# Shaping a minibinder against a bacterial DUF3368 protein

The starting design was a helical minibinder of 65 residues, and it had no reliably predicted way of sitting on its target, a bacterial DUF3368 domain-containing protein. The structures and binding outcomes described here were all calculated by a model, and none was measured.

Target sequence, possibly one domain of the protein: MHKVVANSTPLIILSNIDKIEILKKLYGTIYIPSGVFEEVNFTGNFKSYDFIKVANIKNKEAKQFSPVSLHKGEIEVMILAKEINADLCIIDDYLARKHAKNLGLTVTGTLGVLIKAKEKKILKEVKPLLDKMLEKNFYIDRKLYSEVLEICGEK

Starting binder: MSEEEYRRAYDLFMLRQFVKGYKKRKGKKTLTEADKEEIMSAFMKYKPSATREELEENMKKILSE

Predicted starting complex, target first:
Amino acid sequence: MHKVVANSTPLIILSNIDKIEILKKLYGTIYIPSGVFEEVNFTGNFKSYDFIKVANIKNKEAKQFSPVSLHKGEIEVMILAKEINADLCIIDDYLARKHAKNLGLTVTGTLGVLIKAKEKKILKEVKPLLDKMLEKNFYIDRKLYSEVLEICGEK
Amino acid sequence: MSEEEYRRAYDLFMLRQFVKGYKKRKGKKTLTEADKEEIMSAFMKYKPSATREELEENMKKILSE
């Protein structure tokens, strides 16, 4: 069984480009802590999906030892991932990814999800989706944009 | 791009999402000062390290779009 925990930003980005269903096709069930659910609900574009489950953390005291710079949802993602022995965490924030890796968690981001979807032939092309992300004001630096296309064979 | 520049871009993106969601939930096209305060307070709960000065700068930028 694959256990995948996701942060707010990957859900928001994939929803903005109308590709949230990729997560279902790649991973089946996605778990999110209540902090992430609150964050995505505030942004207003997140609908209830049967494959996205809210799972509350049990060790709420662990939050007090988390780095102050992390988002509430990010802290809860790492705690939840440890509690359920998650196979993967989907996190975009640079600092949050670094802390998750230091905790021994396996991490990918939104771009990694798109690359994997191309590899699994769920997506035929990644370039139009990257362009849509830029159109929606999500930052992708030029070097990273080129690297993603190169990995996907779309240069 | 430095880590600080990336952080600023990320925070601007996320605040834009908070503004968009708030407007949709409240059925509003324009925001009062009380609305702006509610959005910024929610964002500071989401990201406690955010400074009010930067949030005000980002809010002004978003609302001029």

Each variant was built on the best design so far, the incumbent, and compared with it. All mutations were in the binder, and the target's residues are identified as such.

## Along the first helix

Met1Gln/Asp11Tyr changed the N-terminal residue and a position in helix 1, neither of which had contacts that could be assigned. Predicted affinity rose, and this variant became the incumbent. Neither new side chain touched the target consistently, so the contacts did not explain the gain.

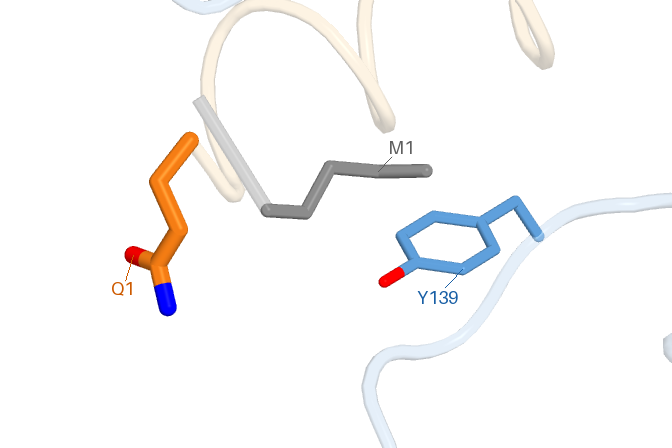
Met1Gln is shown with target Tyr139, with the old side chain in gray, the new one in orange and the target in blue. Only one of the repeated predictions is pictured each time, with dashes for its possible hydrogen bonds; only those that persist from model to model count as bonds in the text.

Phe13Trp enlarged a ring that rested against target Ile12, Ile13 and Phe138. Predicted affinity was essentially unchanged, and the incumbent stayed. Tryptophan kept those partners, reached target Asn137 and hydrogen-bonded to the backbone of target Lys136, but binder Arg16 lost its own contact with Asn137. The gains and the loss may have cancelled.

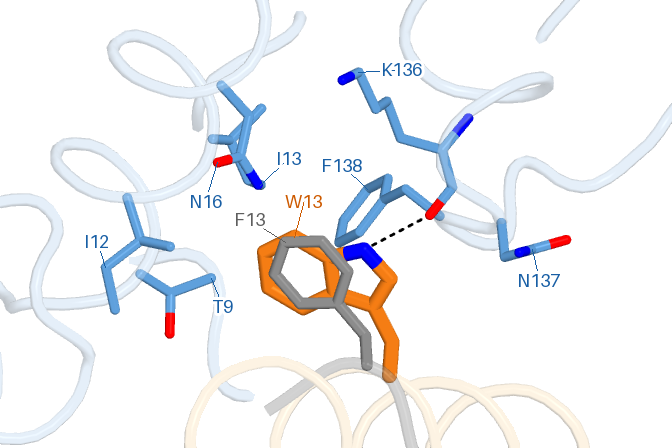
Phe13Trp is shown among target Ile12, Ile13, Lys136, Asn137 and Phe138.

Ala9Asn/Lys20Asn replaced an alanine lying against target Tyr139 and a lysine that grazed target Asn16. The calculation favored the pair, and both were carried forward. Asn9 still met Tyr139, while Asn20 had no lasting partner. Elsewhere, binder Tyr22 gained contact with target Phe42, and binder Pro48 left target Leu70. A small shift in seating may have helped, though neither mutation could be credited alone.

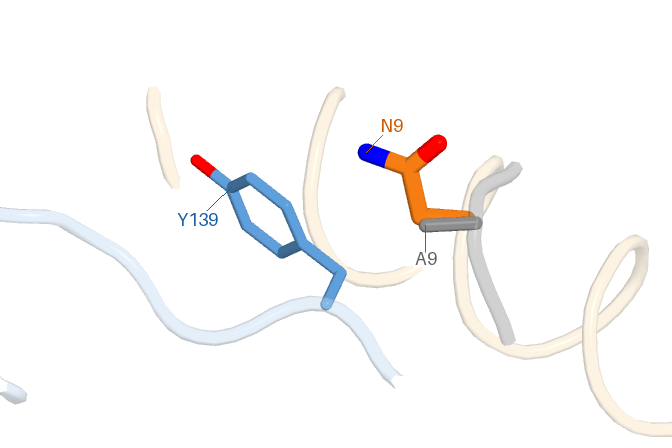
Ala9Asn is shown beside target Tyr139.

## The second helix, its loop and the acidic patches

In Glu3Lys/Tyr46Leu, the original glutamate lay against target Tyr94. The tyrosine, in helix 2, leaned on target Glu38 and Glu39 and made a backbone hydrogen bond to target His71. Predicted affinity fell sharply, and the model could no longer place the binder reliably. Leucine may have been a poor substitute for a broad, flat ring, but the charge reversal at position 3 could also have contributed.

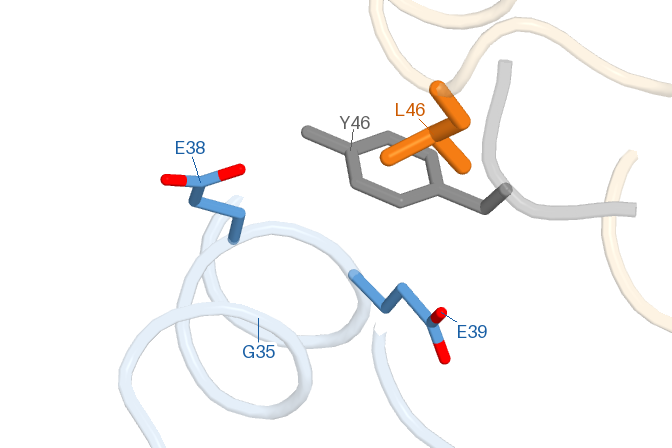
Tyr46Leu is shown with target Gly35, Glu38 and Glu39.

Tyr10Lys/Lys47Tyr exchanged residue types between two sites. Tyr10 had hydrogen-bonded to target Thr9 and touched target Asp93, while Lys47, in the loop after helix 2, had formed a salt bridge with target Glu39 and touched target His71. This variant was expected to be a stronger binder and became the incumbent.

Lys10 formed salt bridges with target Glu74 and Asp93. Tyr47 hydrogen-bonded to Glu39 and lay against both Glu39 and His71. Binder Tyr46 gained a backbone-to-backbone hydrogen bond with target Lys72, although binder Pro48 lost contact with His71. The positive charge was plausibly better placed between two carboxylates, while tyrosine offered Glu39 both a hydrogen-bond donor and a surface to rest on.

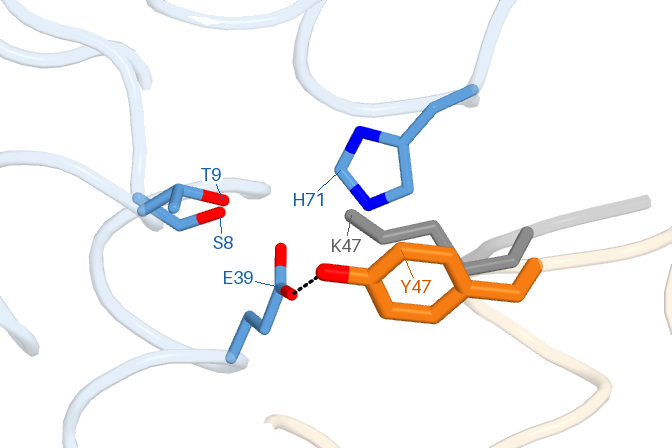
Lys47Tyr is shown with target Ser8, Thr9, Glu39 and His71.

Arg16Asn/Lys45Asp altered an arginine that touched target Asn137 and a lysine close to the like charge of target Lys72. The calculation disfavored it. The shorter asparagine had no regular partner, and Asp45 only brushed Lys72, forming no salt bridge. Any relief from repulsion apparently did not make up for what was lost.

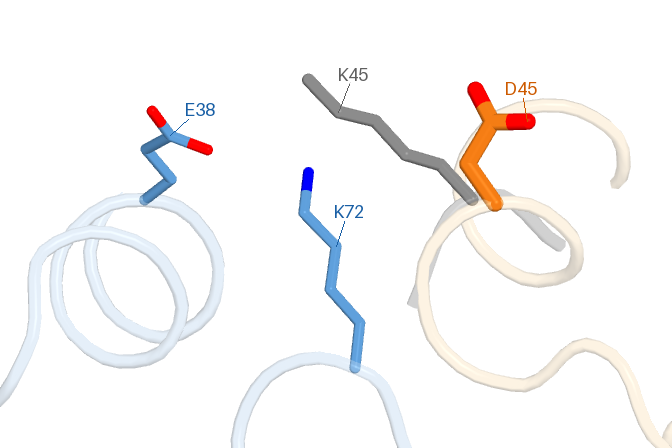
Lys45Asp is shown near target Glu38 and Lys72.

## Around target Glu39 and Phe42

Phe18Glu/Ala42Trp changed a ring nestled against target Glu39, Phe42 and Thr43, along with a binder alanine that also touched target Phe42. Predicted affinity dropped steeply, and no dependable binding geometry remained. Glutamate would have put a negative charge beside Glu39, and tryptophan may have been too bulky for the alanine's space. Either could have disrupted the fit.

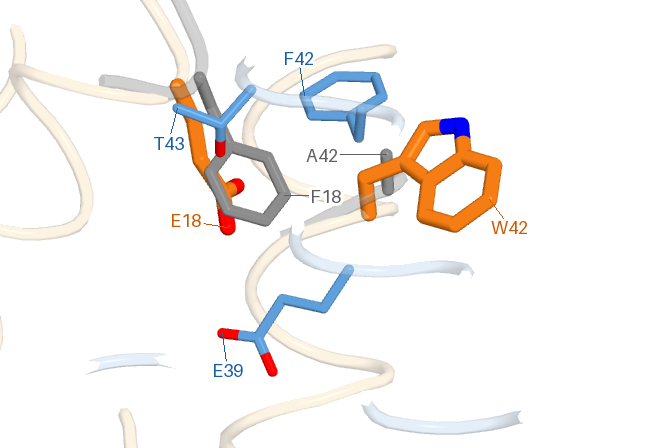
Phe18Glu/Ala42Trp is shown with target Glu39, Phe42 and Thr43.

Phe18Tyr/Tyr46Phe added a hydroxyl to that same ring and removed one from the ring lying on target Glu38 and Glu39. The calculation showed no real preference, so the incumbent was retained. Tyr18 kept the old contacts and added a hydrogen bond to Glu39. Phe46 kept its contacts and backbone bond while also reaching target Gly35 and His71, and binder Pro48 returned to target Leu70. The rings seemed to matter more than their hydroxyls at these sites.

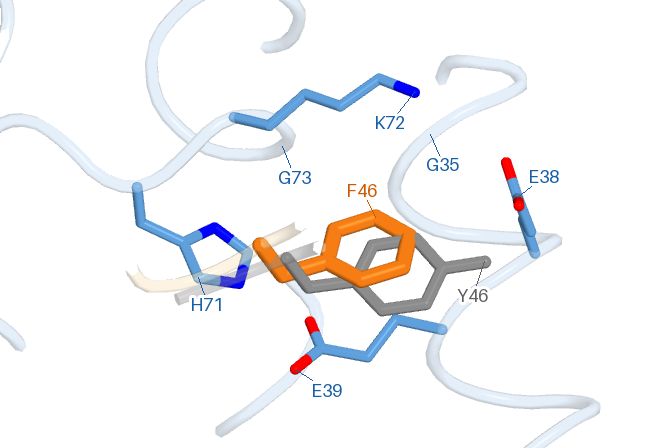
Tyr46Phe is shown with target Gly35, Glu38, Glu39, His71 and Lys72.

Arg16Lys/Lys45Arg preserved both positive charges, one touching target Asn137 and the other near target Lys72. This variant was expected to be a weaker binder. Each new side chain made only glancing contact with that neighbor. Binder Gln17 gained a hydrogen bond to target Asn45, but binder Tyr22 lost target Phe42. Charge alone was apparently insufficient, perhaps because lysine lacks the flat guanidinium surface that Arg16 had offered Asn137.

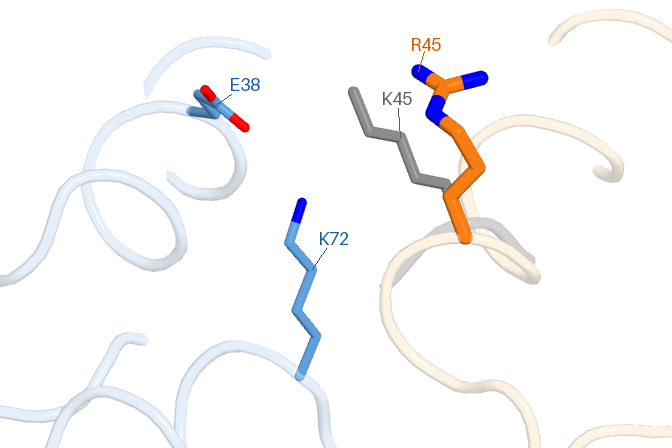
Lys45Arg is shown near target Glu38 and Lys72.

Arg16Trp/Tyr47Phe replaced the arginine at target Asn137 again and removed the hydroxyl from the loop tyrosine, which bonded to target Glu39 and touched target His71. The calculation strongly disfavored it. Trp16 scarcely reached Asn137, and Phe47 had no persistent contact. Binder Tyr46 lost its backbone bond to target Lys72, although binder Tyr6 picked up target Asp92. The hydroxyl may have helped to anchor the loop, but its effect could not be separated from that of losing Arg16.

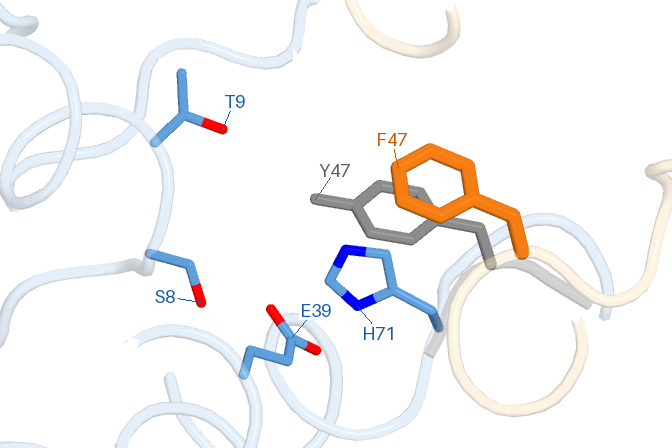
Tyr47Phe is shown with target Ser8, Thr9, Glu39 and His71.

Asn9Ser/Phe18Glu shortened the residue against target Tyr139 and made the position facing target Glu39, Phe42 and Thr43 acidic. Predicted affinity fell a long way, and the binder's placement became uncertain. Phe18Glu had now accompanied this result with two different partner mutations. That suggested this site needed a ring or could not tolerate an acid, although the mutation was never tried alone.

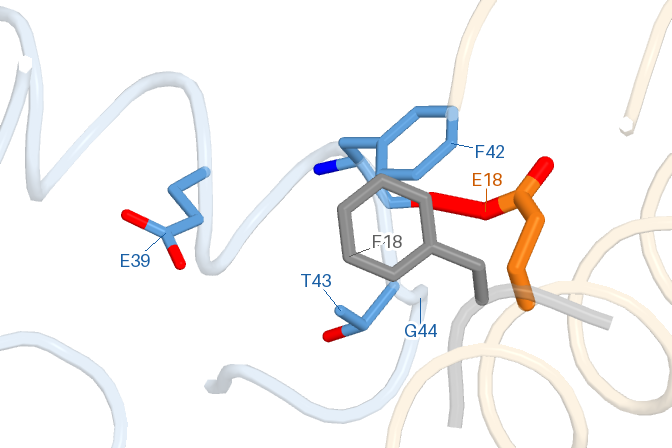
Phe18Glu is shown with target Glu39, Phe42, Thr43 and Gly44.

## The isoleucine patch and its neighbors

Phe13Asn/Tyr46Phe put a small polar residue in place of the ring on target Ile12, Ile13 and Phe138. It also removed the hydroxyl from the ring on target Glu38 and Glu39. The variant was expected to bind more weakly. Asn13 left the hydrophobic patch and merely skimmed target Asn137, while binder Gln17 gained target Phe138. Phe46 stayed on the glutamates but lacked the backbone bond to target Lys72. Since Tyr46Phe had been tolerated in another pairing, Phe13Asn was the likelier cause.

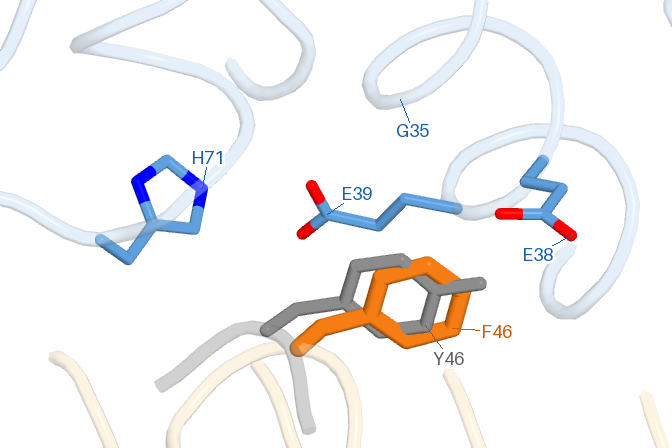
Tyr46Phe is shown with target Gly35, Glu38, Glu39 and His71.

Lys10Glu/Phe13Gln reversed the charge bridging target Glu74 and Asp93 and replaced the ring on the isoleucine patch with an amide. The predicted loss of affinity was large. Glu10 now sat beside two like charges. Gln13 left the isoleucines, touching target Phe138 and Tyr139 and hydrogen-bonding to the latter's backbone. Binder Tyr6 gained target Tyr94 and binder Gln17 gained Phe138, but repulsion and the loss of hydrophobic contact probably outweighed these additions.

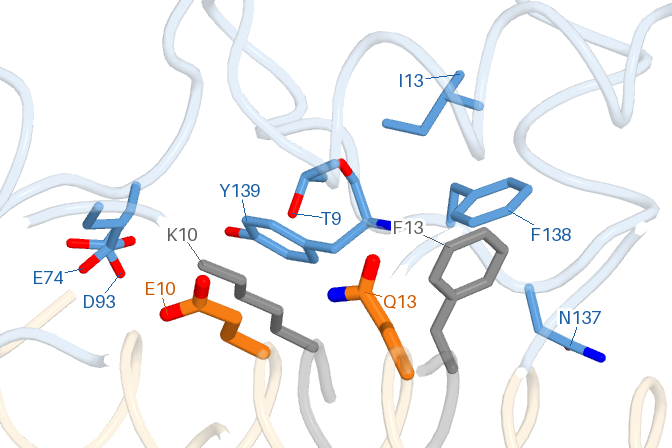
Lys10Glu/Phe13Gln is shown with target Ile13, Glu74, Asp93, Phe138 and Tyr139.

Gln17Arg/Tyr47His changed a glutamine that lay on target Ile12 and Thr43 and hydrogen-bonded to target Asn16, together with the loop tyrosine at target Glu39 and His71. Predicted affinity declined. Arg17 kept the packing but lost the hydrogen bond. His47 still bonded to Glu39 and touched His71, yet no longer lay against Glu39, while binder Tyr46 gained His71. Each replacement did only part of its predecessor's job, which may explain the decline.

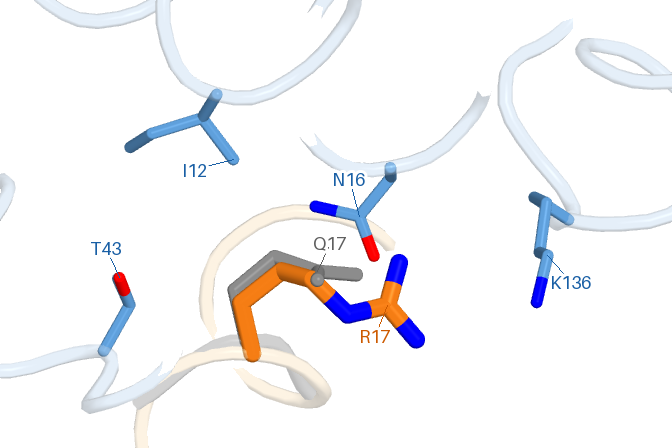
Gln17Arg is shown with target Ile12, Asn16, Thr43 and Lys136.

## Positions toward the edges of the interface

Gly21Gln/Tyr46Glu added a side chain where glycine lightly touched target Phe42 and Thr43. It also replaced the tyrosine that lay on target Glu38 and Glu39 and shared a backbone bond with target Lys72. The calculation heavily disfavored the pair and found no trustworthy arrangement for the complex. An acid facing two glutamates was likely repelled, and glutamine may have crowded the space at position 21.

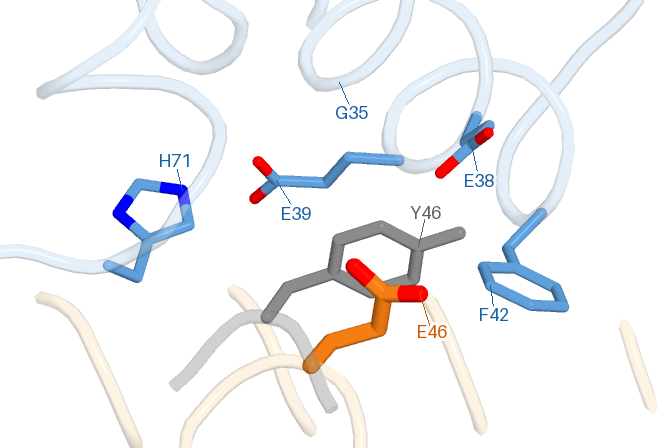
Tyr46Glu is shown with target Gly35, Glu38, Glu39, Phe42 and His71.

Glu3Tyr, made alone, replaced the glutamate that touched target Tyr94 near the start of helix 1. Predicted affinity rose, making this variant the incumbent. Tyr3 spread across target Asp93, Tyr94 and Leu95 and hydrogen-bonded to Asp93. Tyrosine probably suited this mixed surface because its ring could cover the nonpolar parts while its hydroxyl served the acid. The mutation also removed a negative charge from near Asp93.

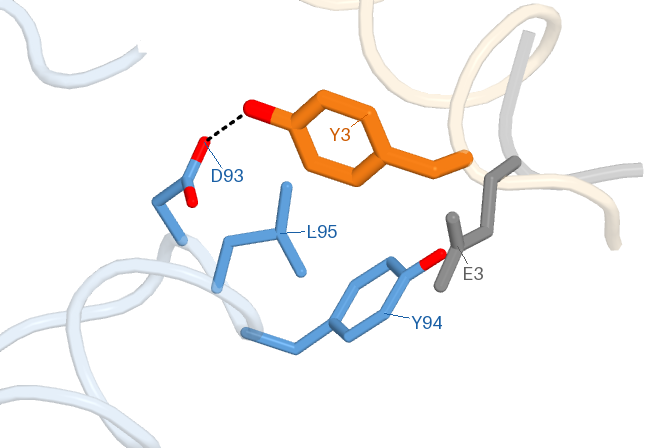
Glu3Tyr is shown with target Asp93, Tyr94 and Leu95.

Tyr22Phe/Lys23Leu changed a ring resting on target Phe42 and a lysine with no regular target partner. Predicted affinity held about level, and neither mutation was kept. Phe22 maintained the ring contact, and Leu23 likewise stayed clear of the target. The hydroxyl at position 22 appeared dispensable.

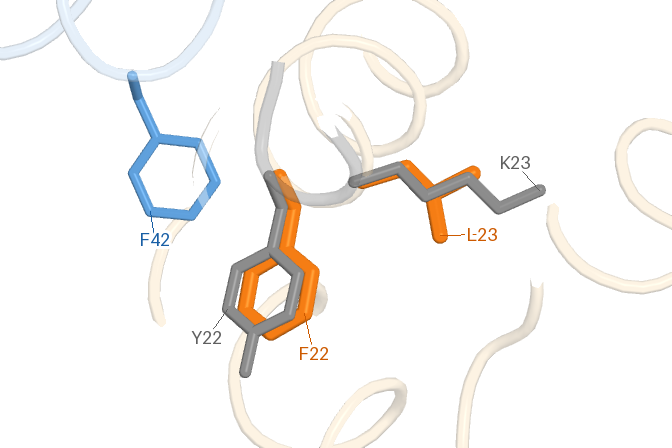
Tyr22Phe/Lys23Leu is shown with target Phe42.

Gly21Asn changed only the glycine that skirted target Phe42 and Thr43. This variant was expected to be a much weaker binder. Asn21 settled against both residues and hydrogen-bonded to the backbone of Phe42, and binder Tyr46 gained a backbone bond to target His71. However, binder Arg25 lost both its packing against Phe42 and its hydrogen bond to that backbone. The new side chain seemingly displaced a more valuable interaction, so glycine's role may have been to leave room.

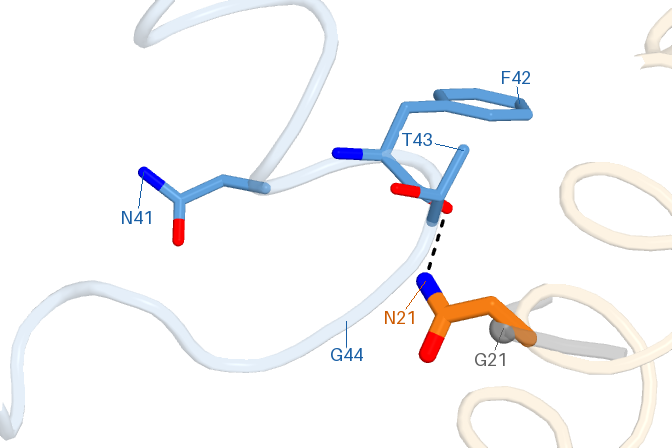
Gly21Asn is shown with target Asn41, Phe42, Thr43 and Gly44.

## The assembled interface

The best design overall carried Met1Gln/Glu3Tyr/Ala9Asn/Tyr10Lys/Asp11Tyr/Lys20Asn/Lys47Tyr. It was expected to be a far stronger binder than the starting design, and its interface was predicted with confidence.

Final binder: QSYEEYRRNKYLFMLRQFVNGYKKRKGKKTLTEADKEEIMSAFMKYYPSATREELEENMKKILSE

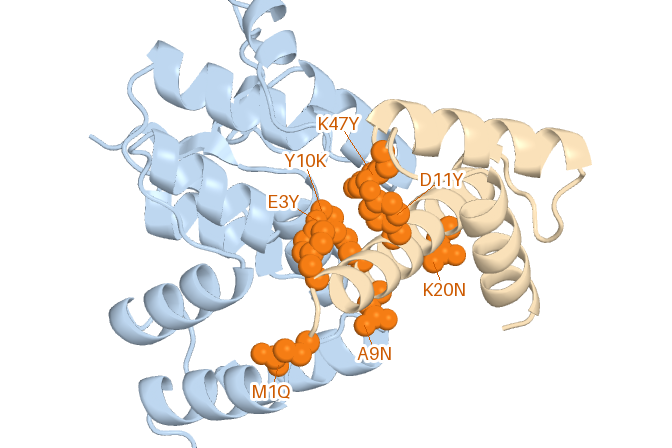
The final complex is shown with the target in pale blue, the binder in pale orange and the side chains that differ from the start as orange spheres.

The predictions favored a long first helix presenting different chemistry to each patch of this target. Around target Asp93, they favored tyrosine at binder position 3, the only gain traced to a single mutation. They also favored lysine at 10, between target Glu74 and Asp93, with binder Tyr6 lying alongside. The patch of target Ile12, Ile13 and Phe138 suited an aromatic residue at 13, supported by binder Met14. Nearby, the calculation preferred designs that kept Arg16 against target Asn137 and Gln17 bonded to target Asn16.

Around target Phe42, the favored designs had rings at binder positions 18 and 22, Ala42 in helix 2, and glycine at 21 with Arg25 reaching the target's backbone. Target Glu38, Glu39 and His71 suited an aromatic residue at 46 and tyrosine at 47, with both ring and hydroxyl.

The predictions argued against acids at 10, 18 or 46, where they would face target carboxylates, and against polar amides at 13 or a leucine at 46, though all these were tried only in pairs. The clearest warning was against filling the space at 21, where new contacts came with a large loss of predicted affinity.